Replacements in a minibinder against a ferredoxin subunit

The target is the methanesulfonate monooxygenase ferredoxin subunit from Pseudomonadota.

Target sequence: MTWQKVCAADDIANNTLQRFEVDGVAIVVANYGDGFQAIAPYCPHMEEPLHESGILETSGVLTCSKHLWQWDIRTGEMVGMAEKSLLCYEIKVEAGDVLINLEKELVYEYDEEDELDDDDFFN

Starting binder: SFSKEEKREMFKESAKEFLAIAKRLISLGKKEPQYSEKDRKAFTKEAFAESVKDFVKDFKRRIRRLQ

Here is the predicted structure of the unmutated complex.
């Protein structure tokens, strides 16, 4: 119903991420070598743009380089220290085009900063 | 709530994982010449020191919320 073309499959190099705007909505598409994943454009931890700070290994592990949260790019599932999963759009490749199902913009709710008493934590 | 010993053990385990990830990314940057210049800058000693401070803060926040 709301499938929209994002780019040609050849537009994204293996093991990289690129930001696109589709119908006014920012998204990031990752090419993990044998497939593509579409995600909300920011790190679930903080509003860090993943097309800039994301490092995608050939294993399929995506790392945000700021705080080293990691995910499995194929599933969006948390790896290691990550505390929130990636929000993923449905994606497919047809006739060399990458398409996503853009029914609504996927956004994270971020935690508010707390002031913590560091000196007493380990007591 | 967690005891002092439990918090220290949880911290050791979390810190070990953080350092393992950092070591992997540093190693990846050395082995992959096309690994971008921004990625190499992310693993300078200065950038790493900032990440360590944030890691400790995030760990404390997480544990306090679990208690």
């Amino acid at each position: 119903m709301t499938w929209q073309k994002v780019c040609a499959a050849d537009d994204i190099a293996n093991n990289t991420l690129q930001r696109f705007e589709v119908d006014g909505v920012a998204i990031v598409v990752a090419n993990y070598g044998d497939g593509f994943q579409a995600i909300a454009p920011y790190c679930p931890h903080m509003e860090e743009p993943l097309h800039e700070s994301g490092i995608l290994e050939t294993s399929g592990v995506l790392t945000c380089s700021k705080h080293l949260w990691q995910w499995d790019i194929r599933t969006g599932e948390m790896v290691g220290m990550a505390e929130k999963s990636l929000l993923c759009y449905e994606i497919k490749v047809e006739a060399g085009d990458v398409l996503i199902n853009l029914e609504k913009e996927l956004v994270y709710e971020y935690d508010e900063e707390d002031e913590l008493d560091d000196d007493d934590f380990f007591n | 709530s967690f005891s002092k010993e439990e918090k220290r053990e949880m911290f050791k385990e979390s810190a070990k994982e953080f350092l393992a990830i950092a070591k992997r990314l540093i190693s990846l940057g050395k082995k992959e010449p096309q690994y971008s210049e921004k990625d190499r800058k992310a693993f300078t000693k200065e950038a790493f020191a900032e990440s360590v401070k944030d890691f400790v803060k995030d760990f404390k926040r997480r544990i306090r919320r679990l208690q």

All structures and binding effects described here are computed, and none has been measured.

1. Problem: Does Y35V, in the binder's second helix, leave predicted binding unchanged? Solution: Yes, essentially unchanged. Y35 rests against target I55, whereas the shorter valine makes no lasting contact. Binder K38 picks up a hydrogen bond to the backbone of target G54, which may offset the loss. The starting design remains the parent, the best design so far.

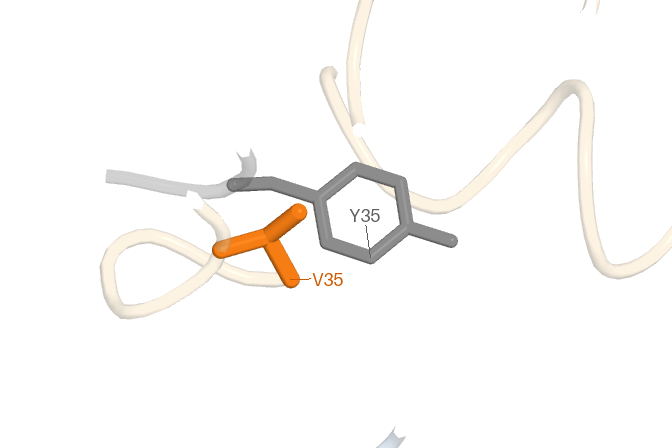
Y35V with the old binder laid onto the new pose, the old side chain gray and the new one orange; target residues, blue in close-ups, are too distant to appear. Only one of the repeated predictions is pictured each time, with dashes for its possible hydrogen bonds; a bond that most other predictions lack is treated as absent in the text.

2. Problem: Judge the S27E mutant, altered in the first helix: does predicted binding drop? Solution: No, it climbs. Neither serine nor glutamate holds a contact with the target, so the effect is probably indirect. Binder Y35 now lies against target L56 and hydrogen-bonds to its backbone, K38 moves its backbone hydrogen bond from target E52 to G54, and I21 loses target M81. Glutamate generally suits a helix better than serine, which may help. This mutant becomes the parent.

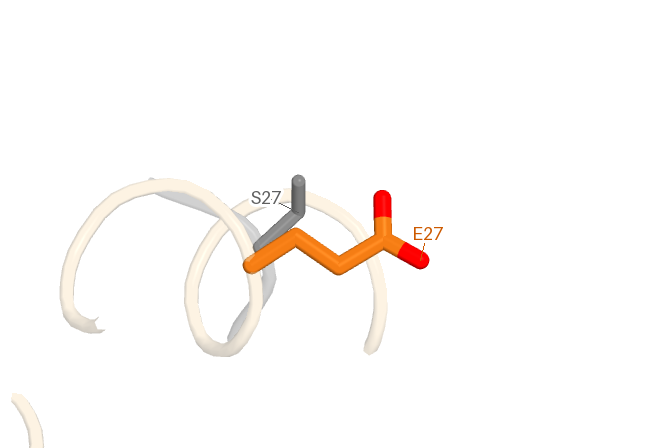
S27E, with no target residue near enough to be drawn.

3. Problem: Suppose we drop the third-helix pair R61P and R64N from the panel. Would we miss a better predicted binder? Solution: No, modelled binding declines sharply. Binder R61 forms salt bridges with target E83 and D111, while proline only grazes E113. Binder R64 bridges to target D118, hydrogen-bonds to the backbone of L116 and touches L116 and F121; asparagine retains just the touch on L116. Removing positive charge beside this acidic surface is a likely cost, and proline may also distort the helix, but the causes cannot be separated. The parent stays.

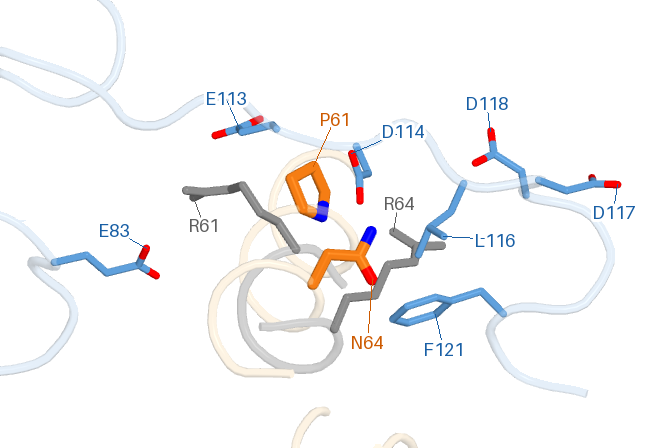
R61P and R64N near target E83, E113, L116, D118 and F121.

4. Problem: Can you tell me whether D39A, in the second helix, improves or worsens predicted binding? Solution: It improves it. The aspartate only brushes target I55, and alanine has no persistent partner. Elsewhere, binder R64 loses its salt bridge to target D118, so the contacts do not explain the gain. Perhaps it helps to remove a negative charge facing an acidic target, or alanine steadies the helix. D39A is carried forward with S27E.

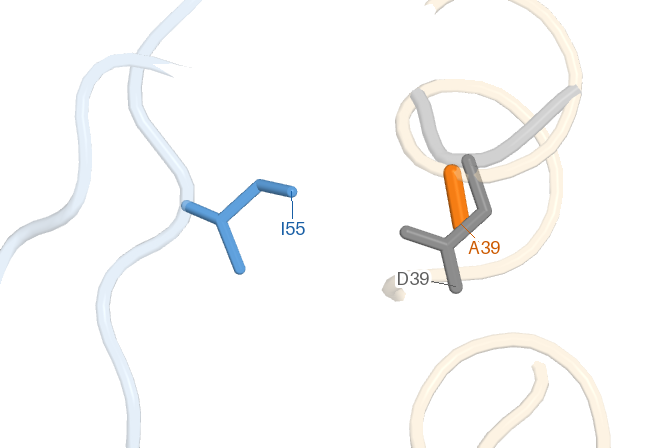
D39A beside target I55.

5. Problem: Is any binding benefit predicted from K60R, in the third helix? Solution: No benefit, no harm. Lysine hydrogen-bonds to the backbone of target D118, whereas arginine forms a salt bridge with D117. Both lean on target F121, so either long, positive side chain seems to suit this mix of acidic and aromatic neighbors. The parent keeps K60.

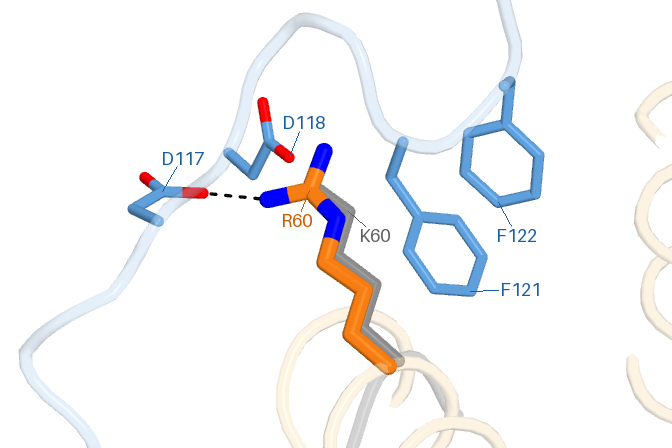
K60R among target D117, D118, F121 and F122.

6. Problem: Do L28R in the first helix and F59V in the third leave predicted binding unchanged? Solution: No, it goes down a long way. R28 keeps the leucine's contact with target E57 and adds a salt bridge. F59, however, sits against target F121 and F122, and valine reaches neither. Binder K4, R8 and K60 also lose interactions with this C-terminal stretch of the target. The missing ring is the likelier cause, though neither replacement is tested alone. Both are discarded.

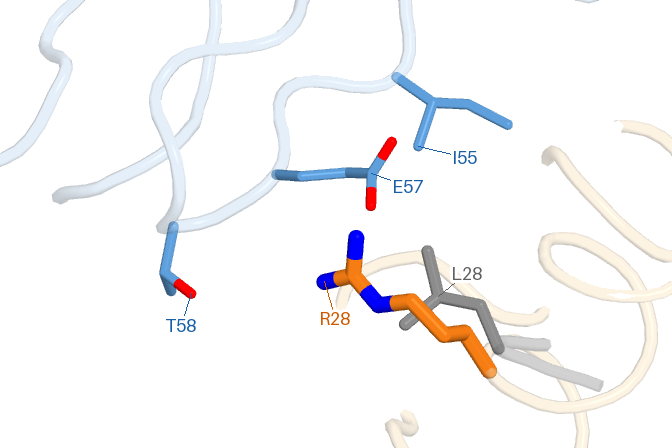
L28R near target I55, E57 and T58.

7. Problem: Judge the mutant carrying K7R in the first helix and R65I in the third: does predicted binding drop? Solution: No, it holds steady. R7 still touches target F121 but lacks the lysine's hydrogen bond to its backbone. Isoleucine gives up the salt bridges of binder R65 with target E83 and D111. Binder K4 gains a hydrogen bond to the backbone of target D120, while K60 loses its bond to D118. These polar links appear dispensable, unless the changes cancel. The parent is retained.

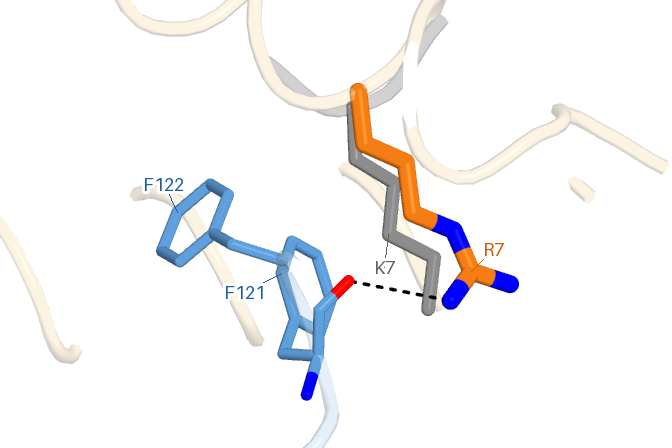
K7R next to target F121 and F122.

8. Problem: Would leaving out F11M, in the first helix, mean missing a better predicted binder? Solution: No, it is expected to bind about the same. Methionine nestles against target F122 as phenylalanine does, suggesting that a sizeable nonpolar side chain suffices without a ring. Binder R61 gains a salt bridge with target D111, and K60 loses its backbone hydrogen bond to D118. The parent keeps F11.

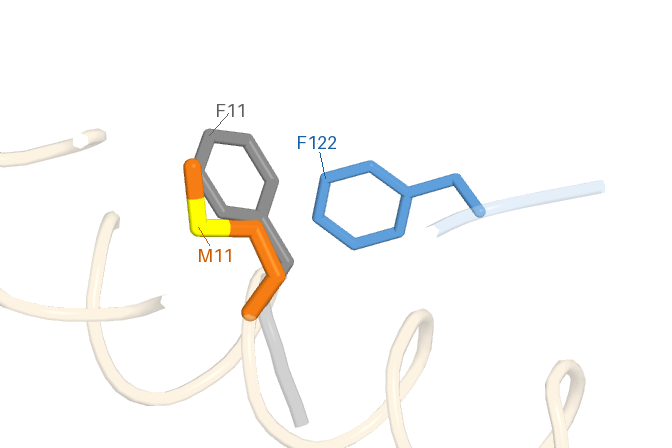
F11M beside target F122.

9. Problem: Can you tell me whether F18H in the first helix, together with F59Y in the third, improves or worsens predicted binding? Solution: The pair worsens it. Binder F18 lies across target L68 and M81, while the smaller, more polar histidine touches only L68. Y59 preserves the contacts with target F121 and F122. Poorer coverage of the nonpolar patch at M81 is a reasonable explanation, although the tyrosine hydroxyl could carry its own cost. Neither replacement is kept.

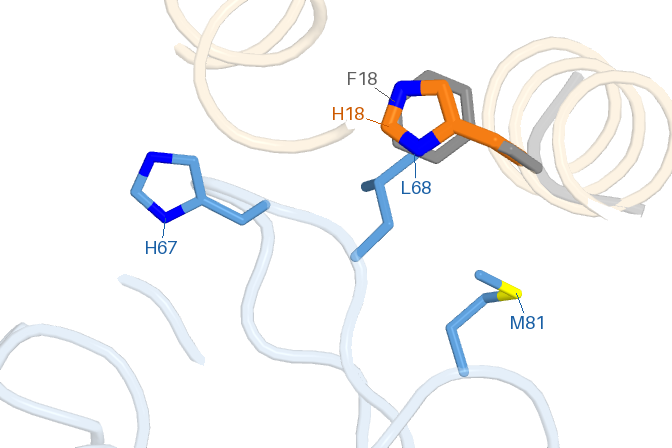
F18H near target H67, L68 and M81.

10. Problem: Any predicted binding benefit from K4N, near the start of the first helix? Solution: None, but no harm either. Both residues touch target N123 and hydrogen-bond to its backbone, and asparagine also meets F122. A neutral polar side chain can apparently do this job without the lysine's charge. The parent stands.

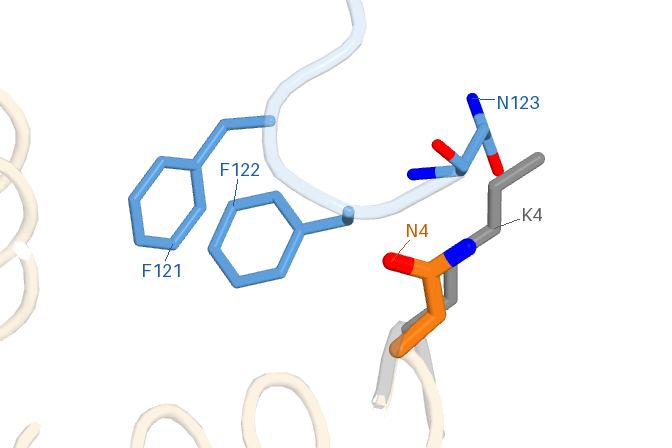
K4N alongside target F121, F122 and N123.

11. Problem: Do F11K and I21V, both in the first helix, leave predicted binding unchanged? Solution: No, it goes down. V21 keeps the isoleucine's contacts with target L68 and Q70 and adds M81. K11 scarcely reaches target F122, binder R8 loses its hydrogen bond to that residue's backbone, and K4 slips off target N123. Since methionine is tolerated at position 11, a charged side chain there is the more plausible cause, though valine may contribute. We stay with the parent.

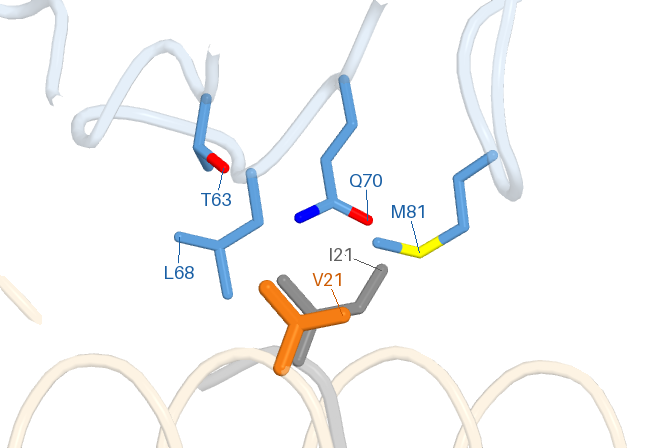
I21V among target T63, L68, Q70 and M81.

12. Problem: Judge the mutant with R24F in the first helix and D54Q in the third: does predicted binding drop? Solution: No, it climbs. Position 24 trades a salt bridge with target E57 for a ring resting against it. Binder D54 touches and hydrogen-bonds to target H67; the longer, neutral glutamine gives up that bond but spreads across H45, M46 and H67. Binder R64 regains its salt bridge with target D118, while L28 loses its close contact with E57. Broader coverage and less negative charge at position 54 may help, but the gain belongs to the pair. Both replacements enter the parent.

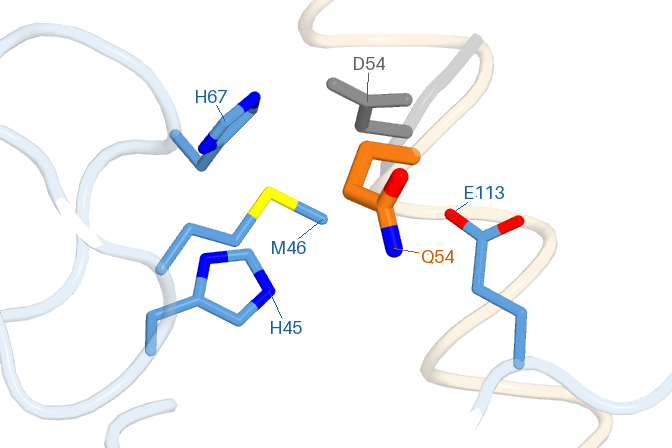
D54Q near target H45, M46, H67 and E113.

13. Problem: If we set aside Q34T in the second helix with R61Y in the third, do we miss a better predicted binder? Solution: No, computed binding declines. Q34 only skims target N14 and N15, and threonine makes no regular contact. Y61 rests on target E113 and gives up the arginine's salt bridge with E83. Binder R65 shifts from target D111 to E83, and K7 loses its hydrogen bond to the backbone of F121. Along with the proline mutant, this suggests a value for positive charge at position 61, though neither case isolates it. The parent is unchanged.

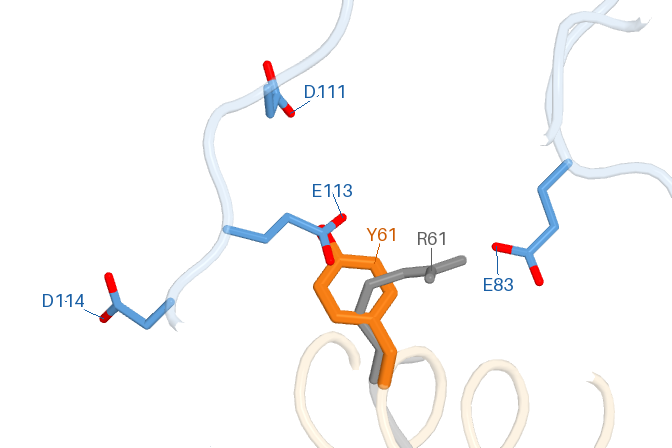
R61Y near target E83, D111, E113 and D114.

14. Problem: Can you tell me whether F24N, in the first helix, improves or worsens predicted binding? Solution: Neither; it looks neutral. Asparagine hydrogen-bonds to target E57 where phenylalanine leans on it, and binder L28 regains its contact with E57. The ring thus seems unnecessary, which hints, without proving it, that D54Q supplies the earlier gain. The parent keeps F24.

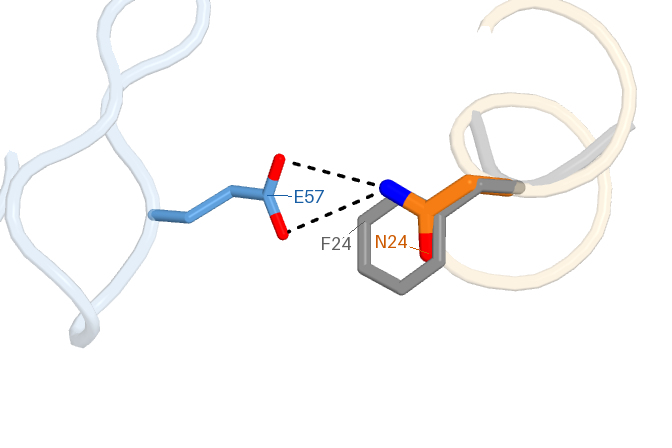
F24N beside target E57.

15. Problem: Is any binding benefit predicted from F43M, in the second helix? Solution: None. It is a liability. F43 has only a glancing contact with target L68, and methionine has no stable one. Binder L25 shifts from target I55 to L68, while Y35 and K38 gain hydrogen bonds to the backbones of target N15 and E52. These contacts do not readily explain the decline; the ring may brace the binder's own helices. F43 stays.

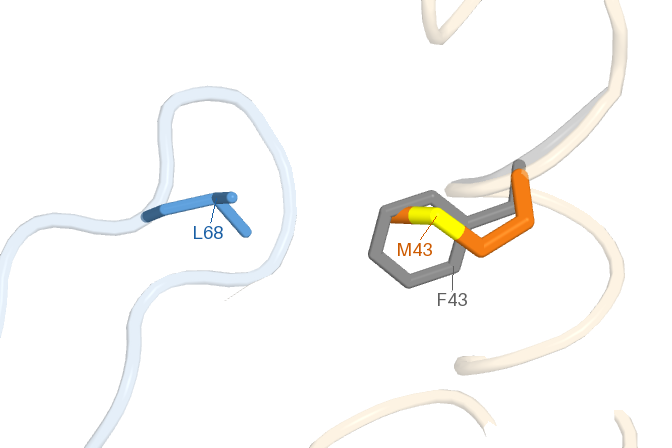
F43M near target L68.

16. Problem: Do K4R and L28E, both in the first helix, leave predicted binding unchanged? Solution: No, it goes down. R4 keeps the contact with target N123 and adds F122. L28 lightly touches target I55 and E57, but glutamate engages neither, and binder Y35 no longer lies against target L56. Repulsion between binder E28 and target E57 is plausible, although K4R cannot be cleared. Neither is carried forward.

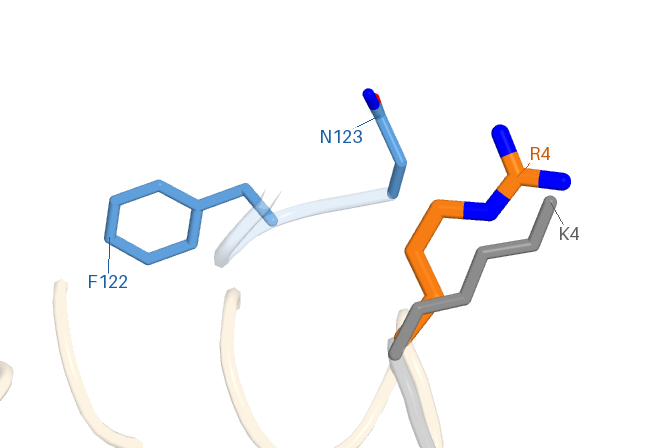
K4R next to target F122 and N123.

The best design overall is mutant 12, which carries R24F, S27E, D39A and D54Q and is predicted to bind far better than the start, with a confidently modelled interface.

Final binder: SFSKEEKREMFKESAKEFLAIAKFLIELGKKEPQYSEKARKAFTKEAFAESVKQFVKDFKRRIRRLQ

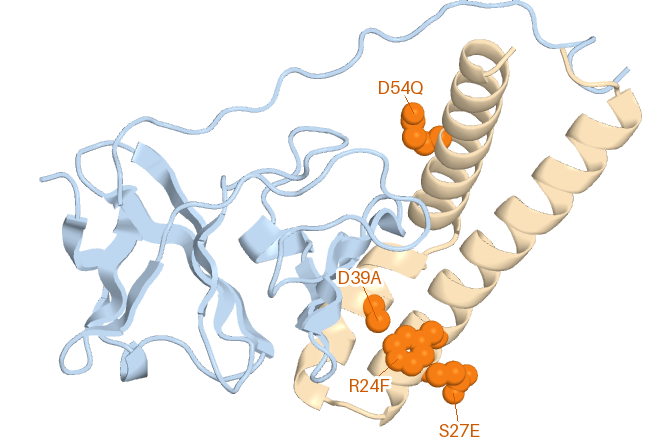
The whole final complex, with the target pale blue, the binder pale orange and the side chains that differ from the start as orange spheres.

What does this target want from a binder? The predictions favor nonpolar coverage of two patches. Target F121 and F122 are met by binder F59, I63 and a large nonpolar residue at position 11, either phenylalanine or methionine. Target L68 and M81 are covered by binder F18, flanked by I21 and F55. Binder Y35 and K38 hydrogen-bond to the target backbone around G54 to L56, while glutamine at binder position 54 spans target H45, M46 and H67.

The models also favor positive charge along the third helix, especially R61 facing target E83, with R62, R64 and R65 bridging to E83, D118 and D111 respectively. Not every bridge appears essential. In the binder's supporting positions they favor E27, A39 and F43, while positions 4, 24 and 60 allow some variety.

The clearest single replacement to avoid is F43M. On the weaker evidence of paired replacements, the predictions also argue against shrinking F59, making position 11 or 18 more polar, putting proline or tyrosine at 61, and placing an acid at 28 beside target E57.